The target was a heavy-metal-associated domain-containing protein from Myroides odoratimimus, possibly a single domain of it. The site combined a glycine- and cysteine-containing loop with neighbouring helices and strands, and the binder was an antibody Fv.

Target sequence: MATVYQIKGMGCSSCVGKIQEELKKHPNIEAKVTLDTHSIEVKTPEVTKEEVQKILTSAGKYEIRGCPVNCVTKLIISYKNVN

Starting heavy and light variable domains: VH: QVQLKQSGAELVRPGASVKLSCKASGYTDEKDSYNWLKKRPGQGLEWIARIDPYFDDEYYNENFKDKATLTAEKSSSNVYMQLSSLTSEDSAVYFCARLPPYREGEPKQGMDVWGTGTTVTVSS VL: DIVMTQSQKFMSTSGGDRVSITCKTSQNVGTDLAWFQQKPGQSPKLLIYSASNRHTGVSDRFTGSGSGTEFIFTISYAQSEDLADYFCHQYFADPWTFGAGTKLELK

Predicted starting complex, target first:
């Protein structure tokens, strides 16, 4: 089960490389960084948002933006049921 | 296709501020980002900053972080740059330039559409 | 900052010849390098992106090659409309930087 986070500050190829280098220091964490969507997909379910943010902070001025993307999907479904 | 129309020339006094505009029209993409660049005679281009309206993010050259502020109006496809505390060193032609979105599996594109530039003259 | 070096400030052509311009970068930029043409009083025009891809509508007389830290821009058959300033640009890392340019002049 994967959690996808939007990342503020990740707008270039070198940004992706910095985050990937930092992730290499955490071989227990399986994650994919995607420049197209400005996102990190964390495939290791026990890894917390706070742990991901710590990795991003070590890589540079990168911040998780709000709720995970799949959280937004769940809110959309709930909104349709209420309205 | 895409066109960028920039605001007209500015003649301003030292210490003032100026707000430059850049309007995108044609076949724009909501994920397009926009760059501002400075050109002085006899010098190379300097990248000032980029605004990404879709992701609500801005990226500044450290040398300009206290000089320039980028904003955007999605509804009108306008991008703005405010320059503050103007000095003679700020006299230049300022360009806006569109960057198409990166798409995984494709070569990263460059700044493919440029405005015609706005001349700012700071009188001494 | 990644320094972009174009060793020749000026180059001359008598027309019909091959012209090559070198751009060296102080750090590896992969293939995130573009070439621009600029004529007096005009905005820059994108010619080459990703080191070797011609932008839409650009003549096949213009080619680019290289990766990493050394890049070459070539005009295979220089014409009078090619008299302009040419500069490289890296967009691998912020801040984005530009070469100082090479002015192609009539011999």
């Amino acid at each position: 089960m994967a959690t996808v986070y939007q990342i503020k500050g990740m707008g270039c190829s070198s940004c992706v490389g910095k985050i990937q280098e930092e992730l290499k220091k955490h071989p227990n964490i399986e994650a994919k960084v995607t420049l197209d969507t400005h996102s990190i997909e964390v495939k290791t379910p026990e890894v917390t948002k706070e742990e991901v943010q710590k990795i991003l902070t070590s890589a540079g001025k990168y911040e998780i933006r709000g709720c995970p993307v799949n959280c937004v999907t769940k809110l959309i479904i709930s909104y349709k049921n209420v309205n | 296709q895409v066109q960028l129309k920039q605001s007209g020339a500015e003649l301003v006094r030292p210490g003032a501020s100026v707000k430059l505009s850049c309007k995108a029209s044609g076949y724009t993409d909501e994920k397009d980002s926009y760059n501002w660049l400075k050109k002085r005679p006899g010098q190379g281009l300097e990248w000032i900053a980029r605004i990404d309206p879709y992701f609500d993010d801005e990226y500044y050259n450290e040398n300009f972080k206290d000089k320039a502020t980028l904003t955007a109006e999605k509804s009108s496809s306008n991008v703005y740059m405010q320059l503050s505390s103007l000095t003679s060193e700020d006299s230049a032609v300022y360009f806006c330039a569109r960057l198409p979105p990166y798409r995984e599996g494709e070569p990263k594109q460059g700044m493919d559409v440029w405005g015609t530039g706005t001349t700012v003259t700071v009188s001494s | 900052d990644i320094v972009m070096t174009q060793s020749q400030k000026f180059m001359s052509t008598s027309g019909g010849d091959r012209v090559s311009i070198t751009c060296k970068t102080s750090q590896n930029v992969g293939t995130d390098l573009a070439w621009f043409q600029q004529k007096p009083g005009q905005s820059p025009k994108l010619l080459i992106y990703s080191a070797s891809n011609r932008h839409t509508g650009v003549s096949d007389r213009f080619t680019g090659s290289g990766s990493g830290t050394e890049f070459i821009f070539t005009i295979s058959y220089a014409q009078s409309e090619d008299l302009a300033d040419y500069f490289c640009h890296q967009y691998f890392a912020d801040p984005w930087t530009f070469g100082a340019g090479t002015k192609l002049e009539l011999k």

Numbering is sequential along each chain. Binder residues are marked heavy or light, and all others belong to the target. All structures and outcomes were model predictions, untested by experiment. Each variant was compared with the baseline, the best design up to that point.

## Heavy Arg50Ser

Heavy Arg50, in CDR-H2, hydrogen-bonded to the Gly11 backbone. Its substitution by serine was predicted to destabilize binding. Serine, probably too short to reach the loop, made no consistent contact, and salt bridges to Lys8 and Arg65 disappeared, although one formed to Lys61.

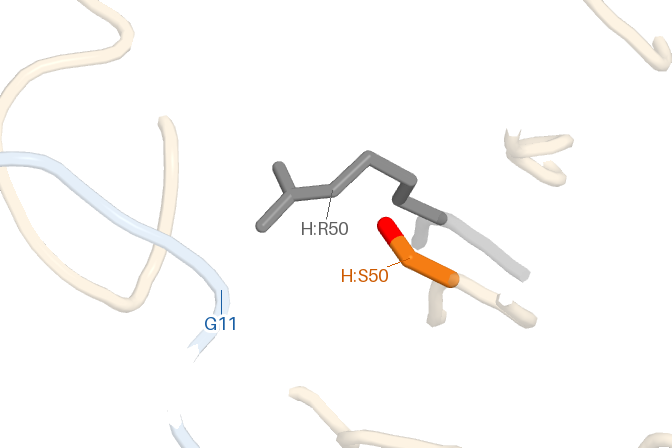
Heavy Arg50Ser near Gly11, with the old side chain gray, the new one orange and target residues blue. Throughout, dashed lines are the polar contacts of just the one model drawn; the discussion ignores those that don't recur across predictions.

## Heavy Asp57Glu

Heavy Asp57, in CDR-H2, formed a salt bridge with Lys8 and a hydrogen bond to the Gly9 backbone. The glutamate variant was the weaker predicted binder. It kept the Gly9 bond and reached His38, but paired with Arg65 instead of Lys8, while heavy Asp56 lost its Arg65 salt bridge. The extra methylene apparently redirected the charge unprofitably.

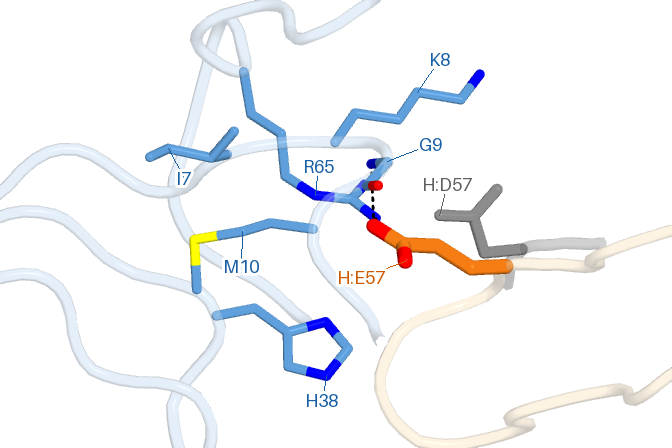
Heavy Asp57Glu with Lys8, Gly9, His38 and Arg65.

## Light Asp94Arg

Light Asp94, in CDR-L3, only grazed Cys12 and Ser14. With arginine there, the variant showed far poorer predicted binding. The complex could not be modelled with confidence, so no contacts explained the loss, though a long cation may have been hard to accommodate beside this loop.

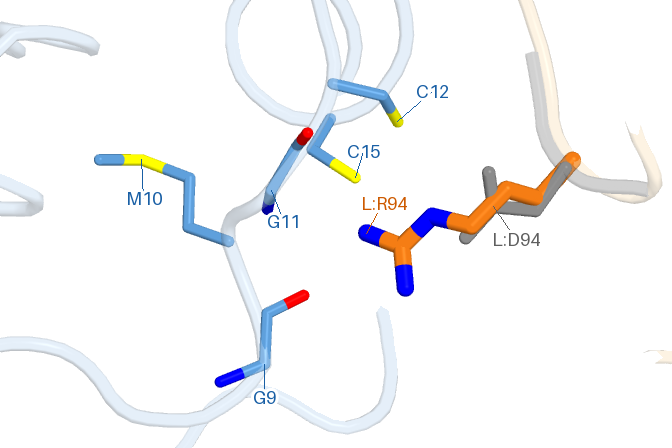
Light Asp94Arg laid onto the earlier pose, beside Gly11, Cys12 and Cys15.

## Heavy Tyr59Thr

Heavy Tyr59, in CDR-H2, lay against Gly9 and Gly11. Threonine was expected to loosen binding. It only brushed Gly9, and heavy Arg50 lost its Gly11 hydrogen bond. Glycines leave the backbone exposed, and a broad ring probably covered it better than a short, branched side chain.

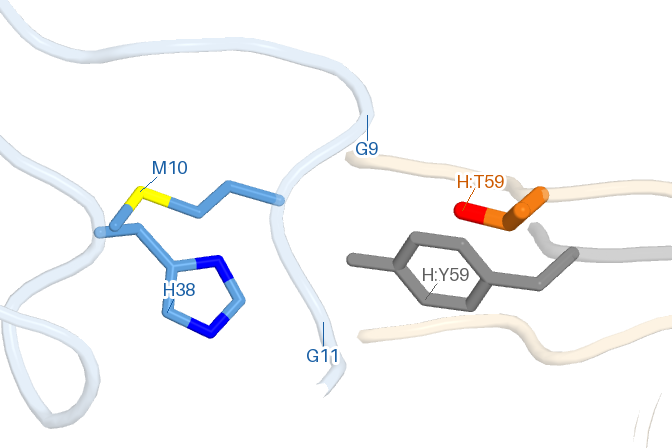
Heavy Tyr59Thr with Gly9, Met10 and Gly11.

## Heavy Tyr59Lys

The same glycine-covering tyrosine was changed to lysine. The computed effect on binding was destabilizing. Lysine hydrogen-bonded to the Gly9 backbone, but the ring's packing and the heavy Arg50 bond to Gly11 were lost. Length evidently could not replace a flat surface.

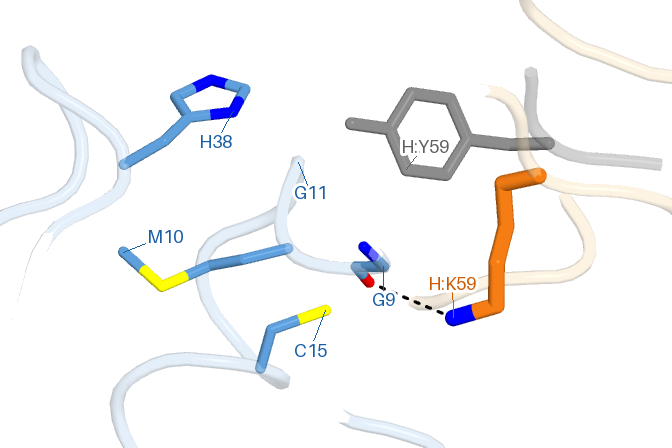
Heavy Tyr59Lys with Gly9, Gly11 and His38.

## Heavy Asp56Leu and heavy Asp57Gly

Heavy Asp56 held Arg65 through a salt bridge and a backbone hydrogen bond, while heavy Asp57 engaged Lys8 and Gly9. The leucine–glycine variant was modelled as the weaker binder. Leucine rested against Arg65, glycine made no lasting contact, and the pose shifted. Removing two acids facing basic residues was a plausible cause, but their shares could not be separated.

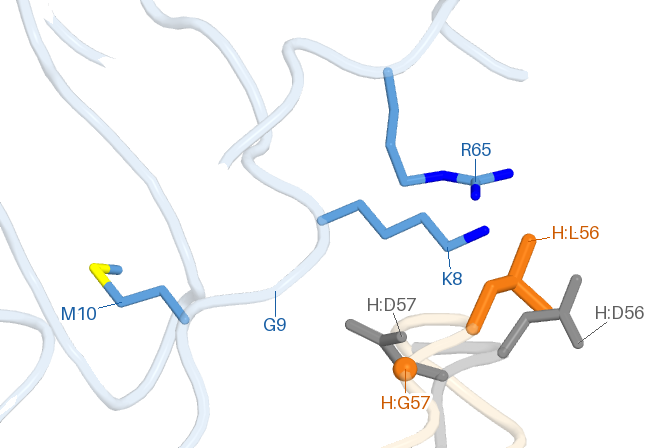
Heavy Asp56Leu and Asp57Gly with Lys8, Gly9 and Arg65.

## Light Phe92Ile

Light Phe92, in CDR-L3, covered Ser13 and Ser14 and hydrogen-bonded to Ser14 through its backbone. The isoleucine variant showed poorer computed binding. One backbone bond remained, but packing on both serines was lost, suggesting that this helical surface suited a ring better than a branched chain.

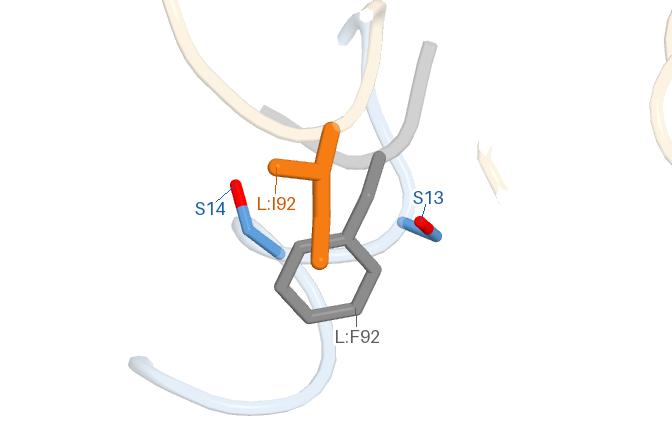
Light Phe92Ile with Ser13 and Ser14.

## Light Ala93His

Light Ala93 made marginal contact with Ser14. Histidine left predicted binding about as tight as before and was not retained. It packed and hydrogen-bonded against Ser14, while heavy Lys65 came near the target's Lys61, a repulsion that may have offset the gain.

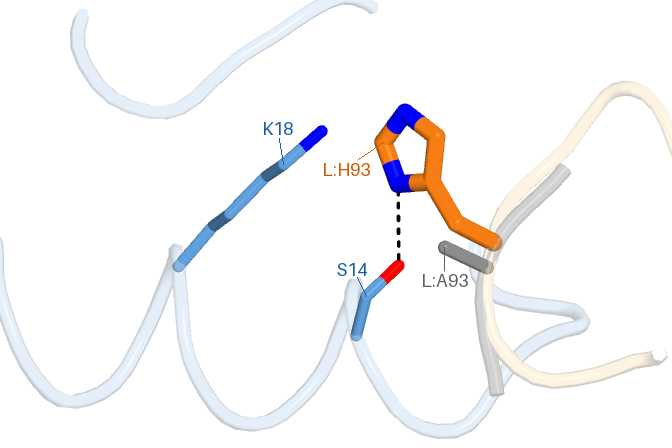
Light Ala93His with Ser14 and Lys18.

## Heavy Asp57Gly

Heavy Asp57, the partner of Lys8 and Gly9, was changed to glycine alone. The substitution was predicted to be destabilizing. Both contacts vanished, as did the backbone bond from heavy Asp56 to Arg65. Glycine thus sufficed for a loss without the accompanying leucine, perhaps partly by loosening CDR-H2.

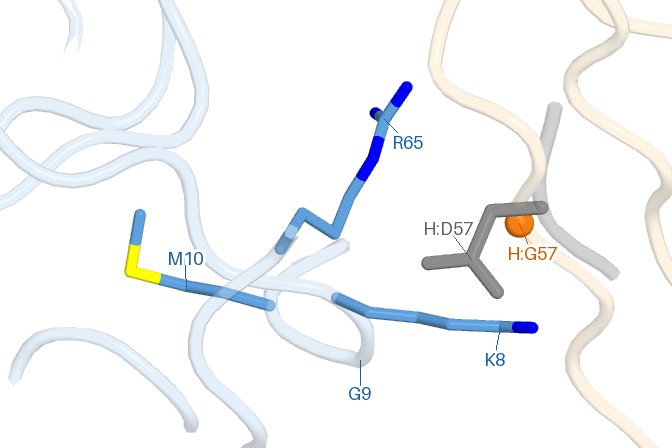
Heavy Asp57Gly with Lys8, Gly9 and Arg65.

## Heavy Arg103Thr

Heavy Arg103, in CDR-H3, lay just within reach of Asp36. The threonine variant was neither clearly stronger nor weaker in the prediction, and the baseline stood. Threonine was equally peripheral, so the arginine's charge had probably contributed little.

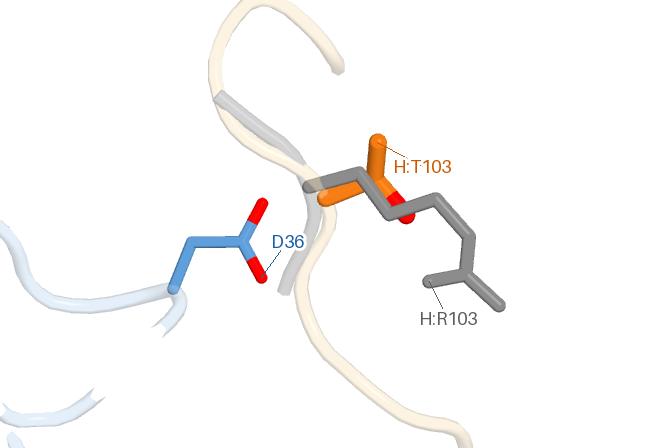
Heavy Arg103Thr with Asp36.

## Heavy Asp52Lys

Heavy Asp52, in CDR-H2, skimmed His38. The lysine variant showed far poorer predicted binding. No reliable pose emerged, leaving the cause uncertain, but a longer, oppositely charged side chain may have disrupted the surrounding binding loop.

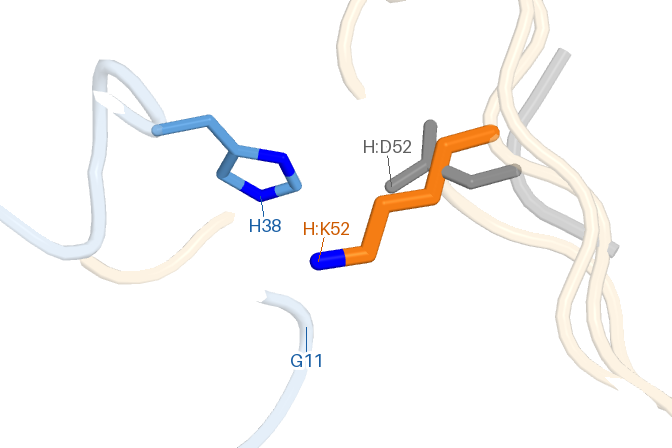
Heavy Asp52Lys with Gly11 and His38.

## Light Trp96Phe

Light Trp96, in CDR-L3, had no persistent contact with the target. Phenylalanine was expected to tighten binding, and the variant became the baseline. The new ring also stayed clear of the target, so direct contacts did not explain the gain. It may have let neighbouring binder loops settle differently.

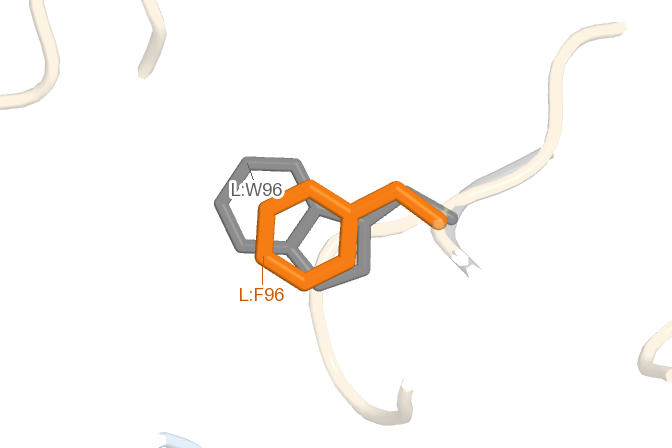
Light Trp96Phe, with no target residue close enough to draw.

## Heavy Phe55Leu

Heavy Phe55, in CDR-H2, rested on Thr37 and His38, with a backbone hydrogen bond to Arg65. Leucine was computed to be strongly destabilizing for binding. It kept the His38 and Arg65 contacts but lost Thr37, and heavy Glu104 approached the like-charged Asp36. A ring was probably needed to span this patch.

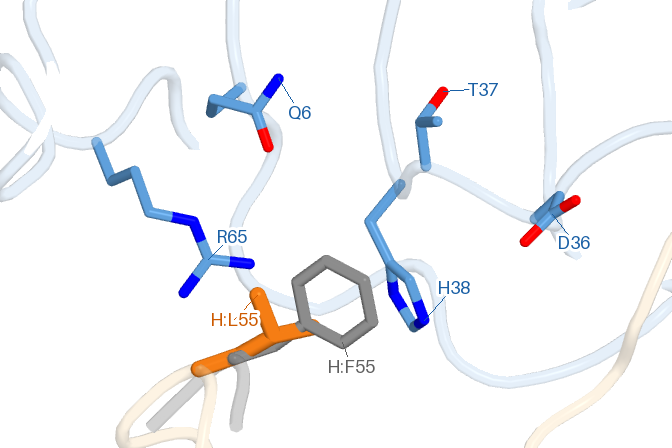
Heavy Phe55Leu with Asp36, Thr37, His38 and Arg65.

## Light Phe92Tyr

Light Phe92 now both packed against Ser13 and Ser14 and shared backbone hydrogen bonds with them. The tyrosine variant had about the same predicted affinity and was not adopted. Every one of those contacts persisted, suggesting that the ring mattered and the hydroxyl added little.

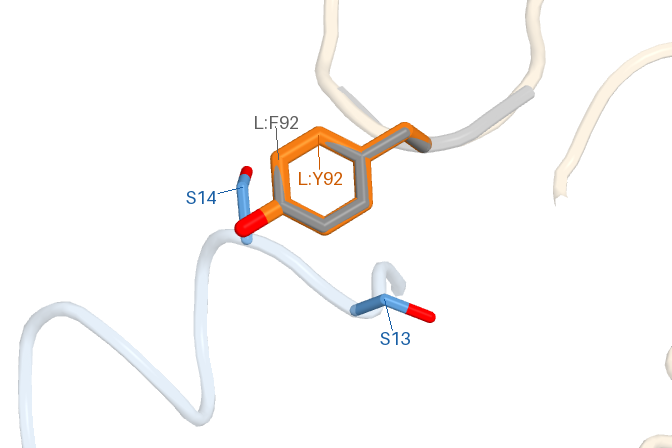
Light Phe92Tyr with Ser13 and Ser14.

## Heavy Phe55Ile and heavy Tyr59Gln

Heavy Phe55 contacted Thr37, His38 and Arg65, and heavy Tyr59 covered Gly9 and Gly11. The isoleucine–glutamine variant showed poorer modelled binding. Isoleucine touched Gln6 and His38 but missed Thr37, and glutamine reached only Gly9. Heavy Glu104 again neared Asp36, and heavy Arg50 again lost its Gly11 bond. Both changes echoed earlier ring removals, though neither substitution was isolated.

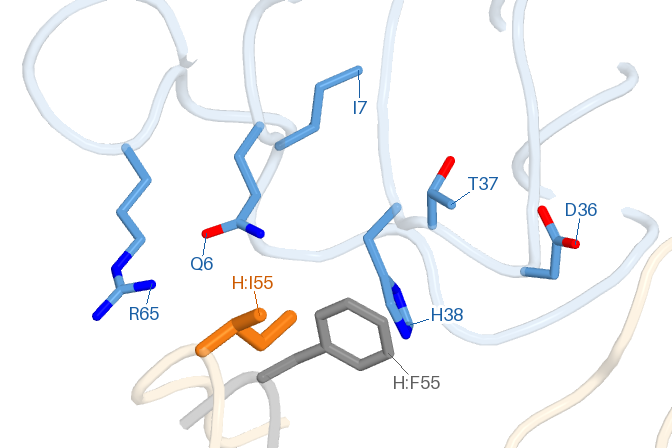
Heavy Phe55Ile with Gln6, Thr37, His38 and Arg65.

## Heavy Phe55Tyr and light Asp32Glu

Heavy Phe55 lay across Thr37 and His38, while light Asp32, in CDR-L1, hydrogen-bonded to Ser13. Tyrosine and glutamate together were predicted to tighten binding, and both were carried forward. Tyrosine kept the packing, added Gln6 and hydrogen-bonded to the Asp36 backbone, while glutamate retained Ser13. Heavy Asp52 gained a hydrogen bond to His38, and heavy Asp57 lost its Lys8 salt bridge. The new hydroxyl offered a plausible explanation, but neither substitution was tested alone.

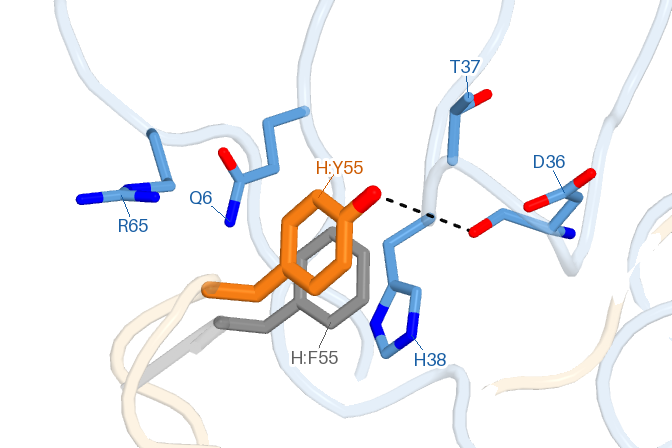
Heavy Phe55Tyr with Gln6, Asp36, Thr37 and His38.

## Heavy Asp52Tyr and heavy Asp56Ser

In this baseline, heavy Asp52 hydrogen-bonded to His38, and the heavy Asp56 backbone to Lys8. The tyrosine–serine pair was computed to be strongly destabilizing. Tyrosine met His38 and bonded to the Gly11 backbone, while serine scarcely reached Arg65. Heavy Tyr59 exchanged its His38 bond for bonds to the loop backbone, and heavy Glu62 lost its Lys61 salt bridge. Crowding or lost negative charge could have been responsible.

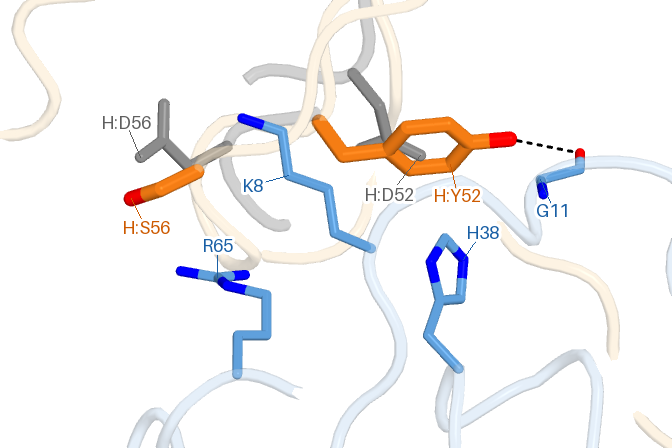
Heavy Asp52Tyr and Asp56Ser with Lys8, Gly11, His38 and Arg65.

## Light Asp94Phe

Light Asp94 by now rested against Cys12. The phenylalanine variant was the stronger predicted binder and became the baseline. Its ring covered Gly11, Cys12 and Cys15, although the heavy Asp52 bond to His38 was lost. This glycine and cysteine surface probably preferred a nonpolar face to either charge, consistent with the earlier arginine result.

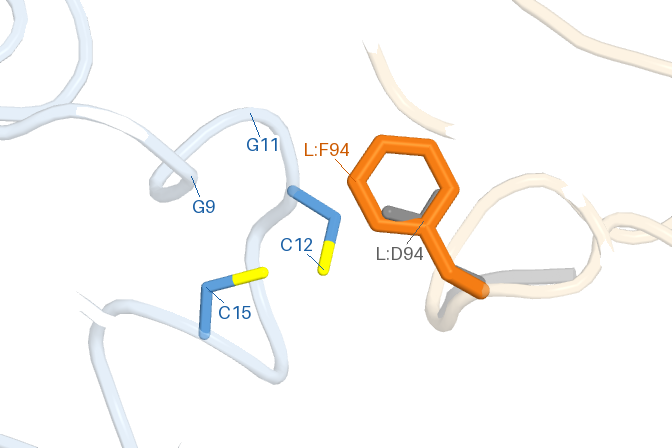
Light Asp94Phe with Gly11, Cys12 and Cys15.

## The resulting design

The best design combined heavy Phe55Tyr with light Asp32Glu, Asp94Phe and Trp96Phe. It was predicted to bind far better than the starting Fv, with a confidently modelled interface.

Final sequences: VH: QVQLKQSGAELVRPGASVKLSCKASGYTDEKDSYNWLKKRPGQGLEWIARIDPYYDDEYYNENFKDKATLTAEKSSSNVYMQLSSLTSEDSAVYFCARLPPYREGEPKQGMDVWGTGTTVTVSS VL: DIVMTQSQKFMSTSGGDRVSITCKTSQNVGTELAWFQQKPGQSPKLLIYSASNRHTGVSDRFTGSGSGTEFIFTISYAQSEDLADYFCHQYFAFPFTFGAGTKLELK

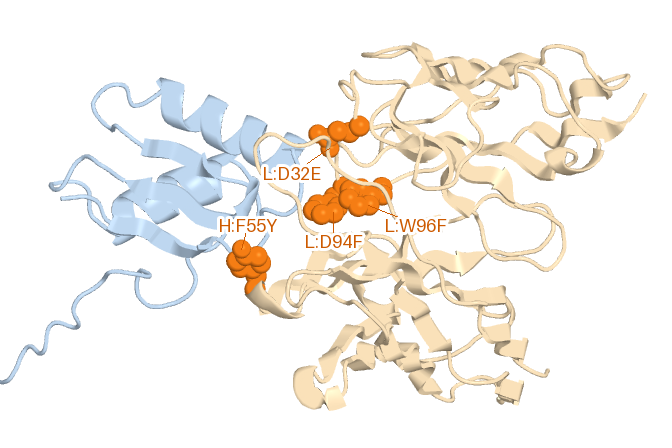
The final complex, with the target pale blue, the binder pale orange and side chains differing from the start as orange spheres.

The predictions favored aromatic rings over the target's small residues and exposed backbone: heavy Tyr59 on Gly9 and Gly11, light Phe94 on Gly11 and the two cysteines, phenylalanine or tyrosine at light 92 on Ser13 and Ser14, and a ring at heavy 55 across Thr37 and His38. Heavy Tyr102 covered Leu35 and Asp36 but was never varied. Away from the target, phenylalanine was preferred to tryptophan at light 96.

The favored polar contacts were a long donor at heavy 50 for the Gly11 backbone and a short acid at heavy 57 beside Lys8 and Gly9. An acid at light 32 met Ser13, and heavy Glu62 paired with Lys61. The predictions argued against replacing the contacting rings with non-aromatic residues, stripping the acids from CDR-H2, and placing long cations at heavy 52 or light 94.